# Side-chain replacements in a minibinder against alkylmercury lyase

The target is alkylmercury lyase from a Leptospiraceae bacterium.

Target sequence: MARKKNNIFIIFEPTCPNYEATCARVEKVIKELGLRIEPILINREAPDAPAFASHFGSPTVLINGQDIDPVDSDGGCRIYTDAQGKQSGLPSEDLIRSALLALK

Starting binder: GRLVEITDEELRERFRDDPASLRRLKELARRLVETNARDDDIYDEFYDLVERYFRDYENAEGVYFYFSKNSGRLSLLFLFP

Predicted complex (target, then binder):
Amino acid sequence: MARKKNNIFIIFEPTCPNYEATCARVEKVIKELGLRIEPILINREAPDAPAFASHFGSPTVLINGQDIDPVDSDGGCRIYTDAQGKQSGLPSEDLIRSALLALK
Amino acid sequence: GRLVEITDEELRERFRDDPASLRRLKELARRLVETNARDDDIYDEFYDLVERYFRDYENAEGVYFYFSKNSGRLSLLFLFP
Repeated sequence: MARKKNNIFIIFEPTCPNYEATCARVEKVIKELGLRIEPILINREAPDAPAFASHFGSPTVLINGQDIDPVDSDGGCRIYTDAQGKQSGLPSEDLIRSALLALK
Repeated sequence: GRLVEITDEELRERFRDDPASLRRLKELARRLVETNARDDDIYDEFYDLVERYFRDYENAEGVYFYFSKNSGRLSLLFLFP
């Protein structure tokens, strides 16, 4: 079996509109930072979805099992709030970058 | 590829006769999370233990884990083509 030092999970459900944009932002930042990590996409609605995915809304980015913006939400489409109080349905590029810098 | 989960419940069953090794596996996972996998000795011991107890998964293209610090639950995820 191949060993993976770091992992990135992107948990989503297809009915939430922002999962493709989240994947694109994560991939963009991975490339900018020179990381060699491929995210694992988890459709939480798939019949073979890992059981732990049921505890996370869409989209959620986990780095080594830790949510980049932990909330007490247990499903549905997520709302992210930036430092200015502005709401969005996906994590900001700055939030993703701050979290991924820990892997350099 | 196909992702196969071994849940926390399945880990407890697989390690039923060696609960000390499961406790060690969970401690190693916790430390990997806390150090962002930067401790090579912890990393190597974690995967050595996984490989010893999951020889039936030796052909997996990748092995990953999820560890919840709040609950202490561990899942292993094996990636197959």

All structures and outcomes here are computed, and experiments might show otherwise.

## E51A+A60N

Binder helix residue E51 lies against target M1 and forms a salt bridge with target R3, while loop residue A60 hydrogen-bonds to target A2, backbone to backbone. The model says E51A+A60N leaves the interface about as strong as before, so the starting binder remains the working design. Binder A51 still touches M1, and N60 bonds to the A2 backbone. New bonds from binder Y43 to the backbone of target K4 and K5 may offset the lost salt bridge.

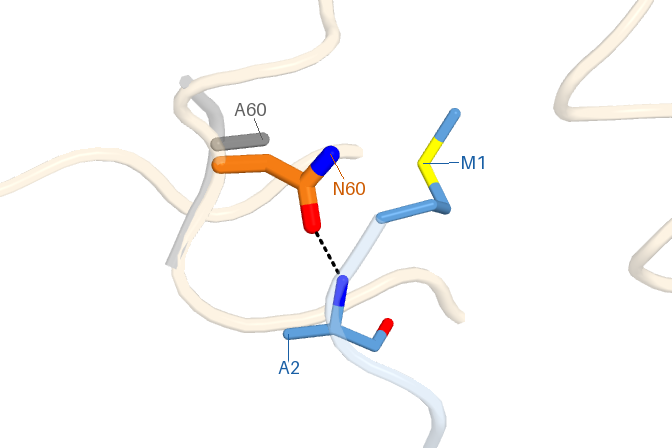
A60N beside target M1 and A2, with the old side chain gray, the new one orange and target residues blue. Dashes in these pictures mark polar contacts in a single prediction; the text counts only contacts that most of the models share.

## L3N+D48E+E61S+L77R

On the binder's strands, L3 rests on target I40, L77 meets target F9, P50 and F52, and E61 grazes target A2 and K4. Binder helix residue D48 pairs with target R3. When these replacements enter the working design, predicted binding falls sharply, and no reliable complex emerges. Putting polar and charged groups against a hydrophobic surface is a plausible cause, though no replacement is isolated.

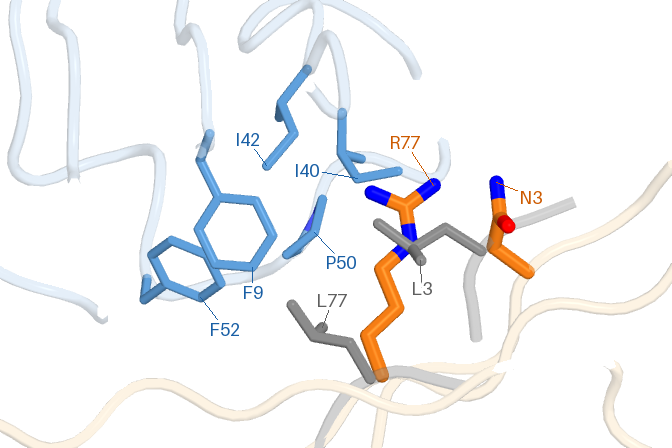
L77R and L3N, overlaid on the earlier pose, with target F9, I40, I42, P50 and F52.

## Y53H+Y57L

Binder Y53, in the third helix, has no lasting target contact, and loop residue Y57 only brushes target M1. Against the working design, the computed outcome is strongly negative, with no trustworthy pose. Contacts do not explain this; the tyrosines may support the binder's own fold.

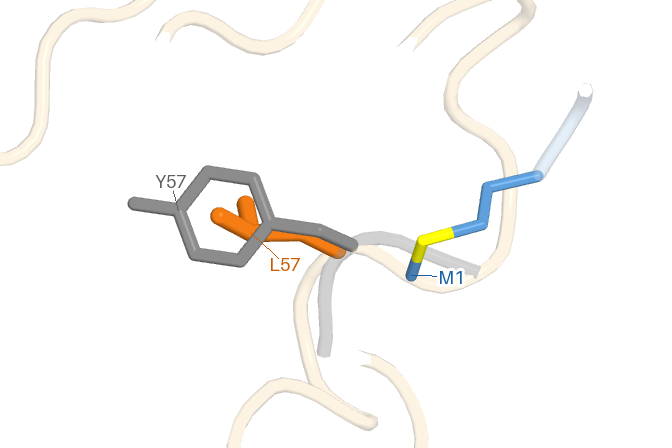
Y57L, overlaid on the earlier pose, with target M1.

## G62M+K69L

Binder strand residue G62 lightly touches target A2 and K4, and loop residue K69 grazes target Q66. The change is predicted to be neutral for binding and is not kept. Both new side chains sit more fully against those neighbors, and binder E61 gains a backbone bond to A2. Binder E58 and A60 lose theirs to target M1 and A2, so gains and losses may cancel.

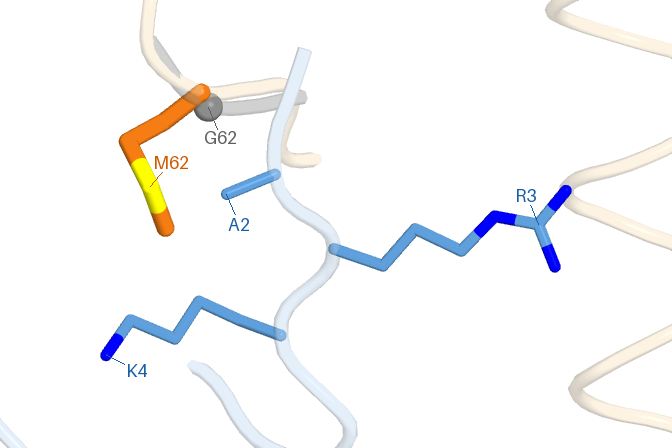
G62M with target A2, R3 and K4.

## P19R

Binder P19, in the second helix, makes no steady contact with the target. The model says P19R leaves binding essentially unchanged, and it is not adopted. The arginine also finds no partner, consistent with a position outside the interface.

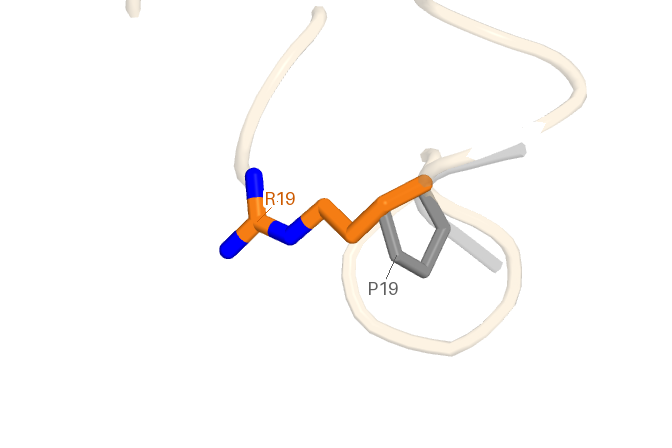
P19R, with no target residue near enough to draw.

## V33N

Binder V33, in the second helix, leans on target Q66. When V33N is introduced, predicted binding declines steeply, and the binder cannot be placed with confidence. Asparagine is more polar than valine and may disturb local packing in this particular sequence.

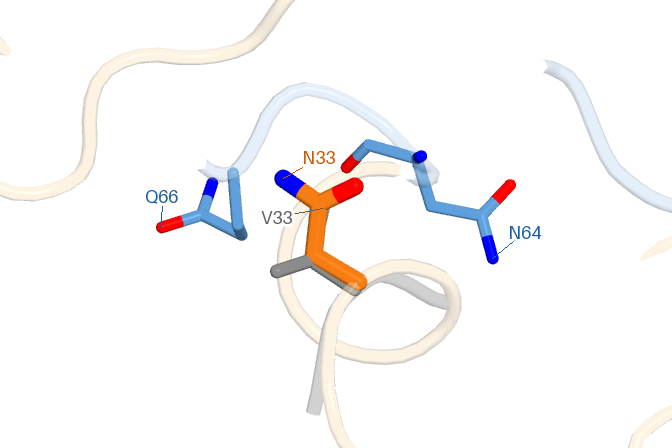
V33N, overlaid on the earlier pose, with target N64 and Q66.

## D44H+L79R

Binder helix residue D44 forms a salt bridge with target R3, while L79, on the last strand, has no stable partner. The computed outcome is positive for binding, and this mutant becomes the working design. Binder H44 hydrogen-bonds to R3, and R79 forms a salt bridge with target E38 while lying along target I40. Binder N36 also gains contacts with target A102 and L103. Arginine's long stem and charged tip seem suited to adjacent hydrophobic and acidic residues, although the credit cannot be divided.

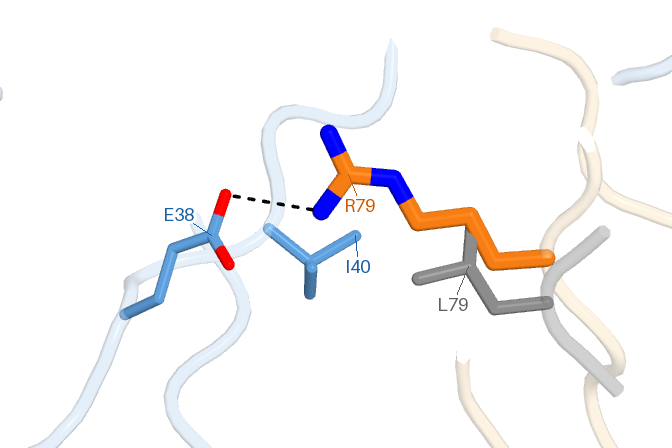
L79R with target E38 and I40.

## A37R+Y66F

Binder loop residue A37 touches target K5, and strand residue Y66 nestles among target F52, F56, L62 and G65. The change is predicted to hurt binding and is dropped. Binder F66 keeps the tyrosine's neighbors, but R37 has no steady partner, and binder N36 loses target A102 and L103. Repulsion between R37 and K5 is plausible, though the missing hydroxyl could also matter.

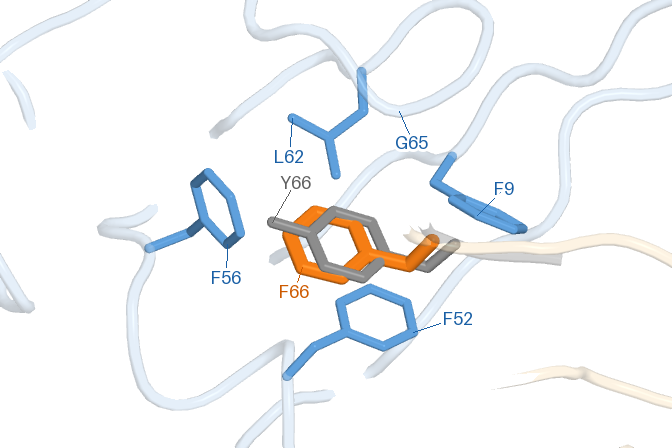
Y66F with target F9, F52, F56, L62 and G65.

## R2Q+E5K+R38D+F78Y

On the binder's strands, R2 grazes target D48, F78 meets target M1, and E5 contacts target P50 and the backbone of A51. Binder loop residue R38 hydrogen-bonds to the backbone of target A102 and K104. The model says this mutant greatly weakens the interface, leaving no dependable pose. The charge reversals are suspects, especially as aspartate cannot donate arginine's side-chain hydrogen bonds.

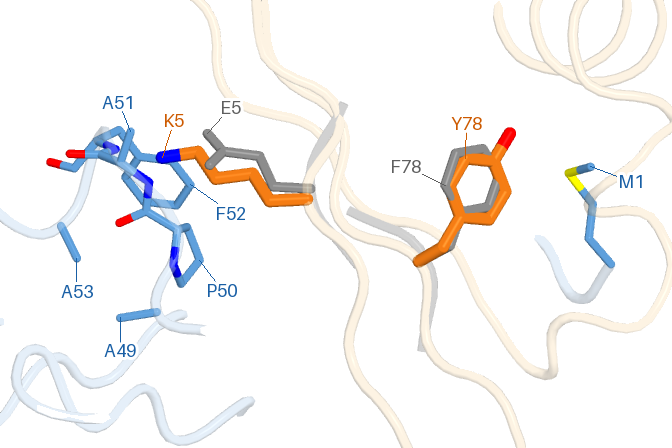
E5K and F78Y, overlaid on the earlier pose, with target M1 and A49 through A53.

## D40G+Y64F+Y66F+S75M

Binder helix residue D40 pairs with target K5. On the binder's strands, Y64 lies against target K4, F9 and I40, Y66 occupies the patch around target F52 and F56, and S75 skims F52. With these replacements, predicted binding drops heavily, and the pose becomes uncertain. Glycine removes a salt bridge and may loosen the helix, but the lost hydroxyls or bulkier methionine could contribute.

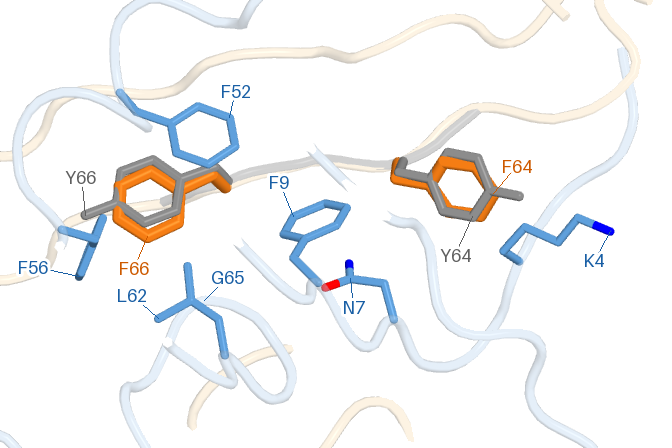
Y66F and Y64F, overlaid on the earlier pose, with target K4, N7, F9, F52, F56, L62 and G65.

## V33N+A37M+I42A+Y47F

Binder V33 touches target Q66, and A37 touches target K5. In the binder's third helix, I42 has no steady partner, while Y47 lies against target R3 and bonds to the backbone of target K4. The computed outcome is favorable, and this mutant becomes the working design.

Binder M37 contacts target K5 and N64 and makes a backbone bond to K5, while binder N36 trades its bond to target A102 for one to N64. Binder N33 lightly touches target N64 and G65, F47 stays against R3, and A42 remains unengaged. Since V33N alone fared badly, its effect apparently depends on the surrounding sequence, perhaps through repacking around the methionine.

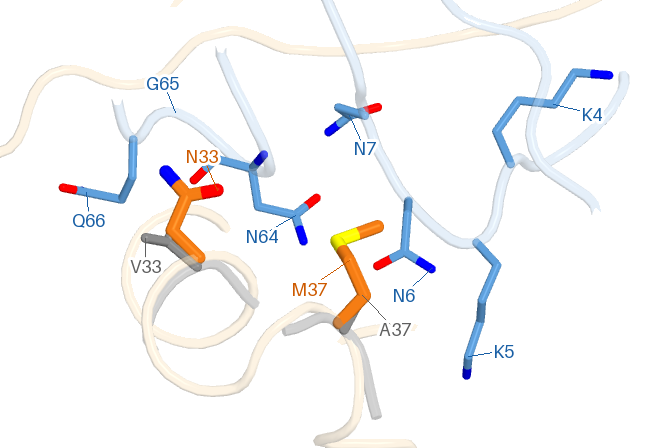
A37M and V33N with target K4 through N7 and N64 through Q66.

## E51A+F65I

Binder E51 engages target M1 and R3, and strand residue F65 lightly contacts target N7 and F9. The change is predicted to hurt binding severely. Binder A51 loses both partners and Y43 slips from target R3 and K4, while I65 keeps the same marginal contacts. E51A was tolerated alongside A60N, so F65I may be disturbing the binder's core, though the background also differs.

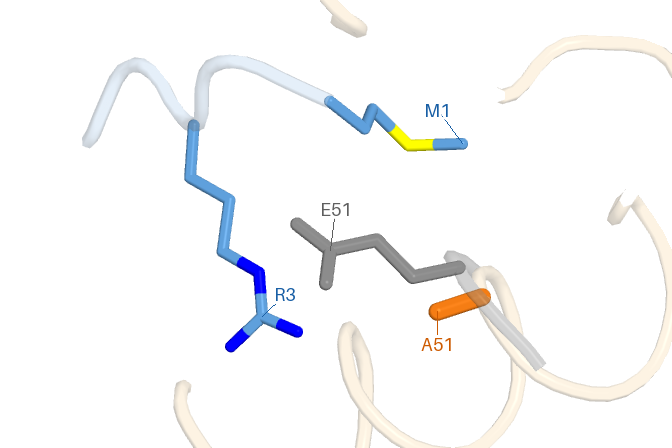
E51A with target M1 and R3.

## I6M

Binder I6, on the first strand, has no persistent target contact. The model says I6M strengthens the interface, and it joins the working design. The methionine stays clear of the target too, but binder R38 gains a bond to the backbone of target L103, while binder M37 loses its bond to target K5. The benefit is presumably indirect, through packing within the binder.

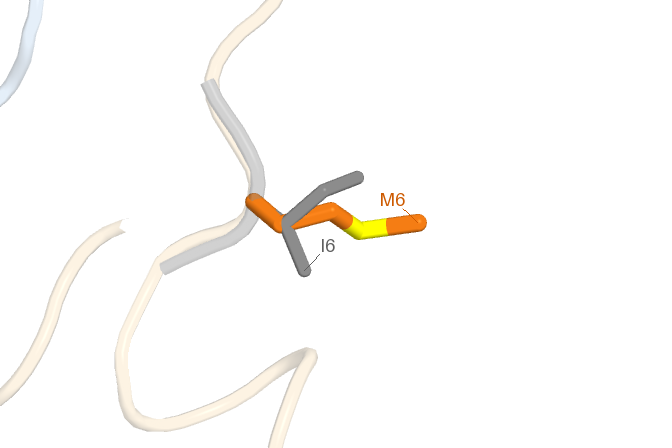
I6M, with no target residue near enough to draw.

## R38H

Binder R38 hydrogen-bonds to the backbone of target A102, L103 and K104. When R38H is introduced, predicted binding declines, so arginine stays. Histidine retains only the A102 bond, and binder N36 loses its bond to target N64. The shorter ring probably cannot span the carbonyls at this helix end as arginine does.

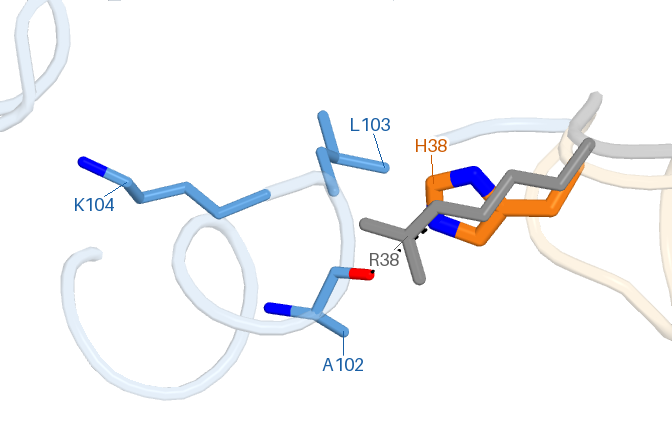
R38H with target A102, L103 and K104.

## A60R

Binder A60 now only skims target M1 and A2. The computed outcome is strongly negative, with no credible pose. Asparagine was tolerated here alongside E51A, so arginine's length, or its charge near the target's basic N-terminus, may be responsible.

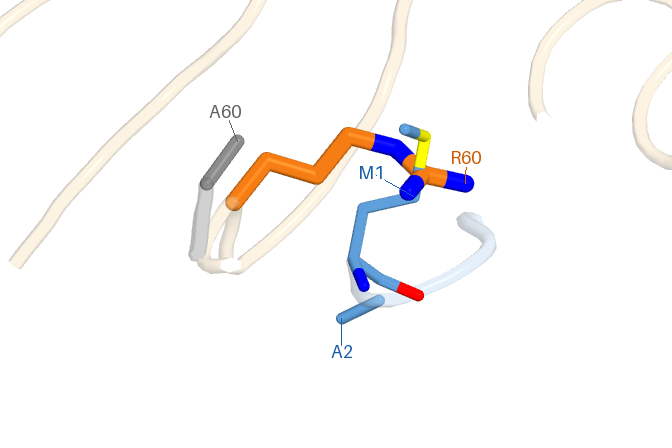
A60R, overlaid on the earlier pose, with target M1 and A2.

## L3V+F47M+E51F+E61F

Binder L3 rests on target I40, F47 lies against target R3, E51 engages target M1 and R3, and E61 grazes target A2 and K4. The change is predicted to weaken binding markedly. Binder V3 no longer reaches I40, and M47 scarcely meets R3. Binder F51 and F61 contact R3 and M1 respectively, but the E51 salt bridge is gone. Removing acids beside a basic segment may compound the lost packing.

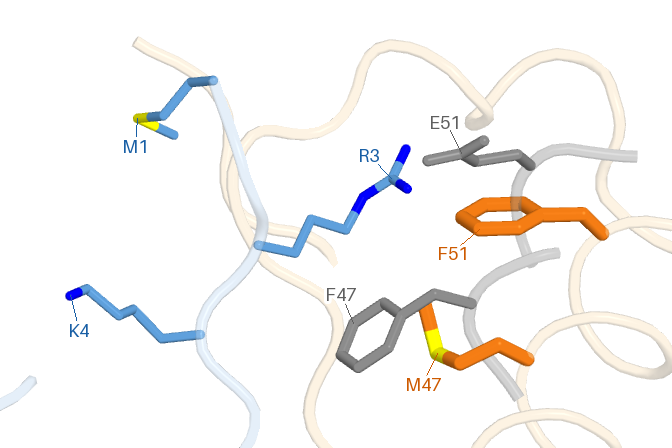
E51F and F47M with target M1, R3 and K4.

## The final design

The best design carries I6M+V33N+A37M+I42A+D44H+Y47F+L79R. It has a confidently modelled interface and is predicted to bind far better than the starting binder.

Final binder: GRLVEMTDEELRERFRDDPASLRRLKELARRLNETNMRDDDAYHEFFDLVERYFRDYENAEGVYFYFSKNSGRLSLLFRFP

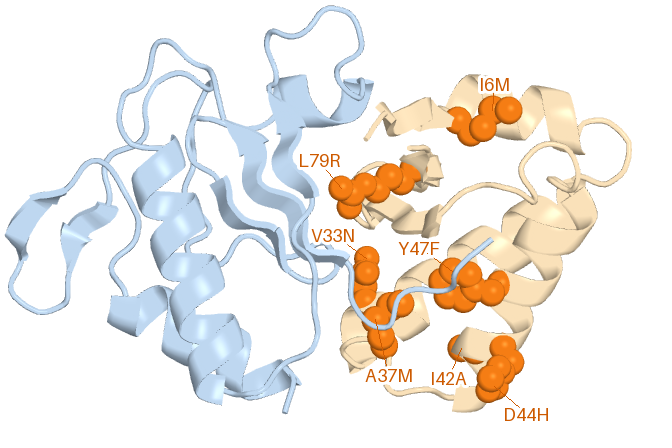
The final complex, with the target pale blue, the binder pale orange and side chains that differ from the start as orange spheres.

## What the predictions favor

The predictions favor hydrophobic and aromatic side chains at binder L3, Y64, Y66 and L77, covering target F9, I40, P50, F52, F56 and L62. Along the target's basic N-terminus, they favor acids at binder D48 and E51 and rings at Y43 and F47, with backbone pairing from E58 and V63. Arginine suits binder position 38, facing the target's C-terminal backbone, and apparently position 79, beside target E38. Binder M37 and N36 engage target K5 and N64 respectively, although many of these preferences rest on combined replacements.

Mutants generally fare worse in the model when they put polar groups on the hydrophobic patch, add arginine at binder position 37 or 60, or replace R38. Binder residues with little or no target contact also call for care: M6 improves predicted binding, whereas mutants altering Y53 and Y57, or F65, weaken it greatly.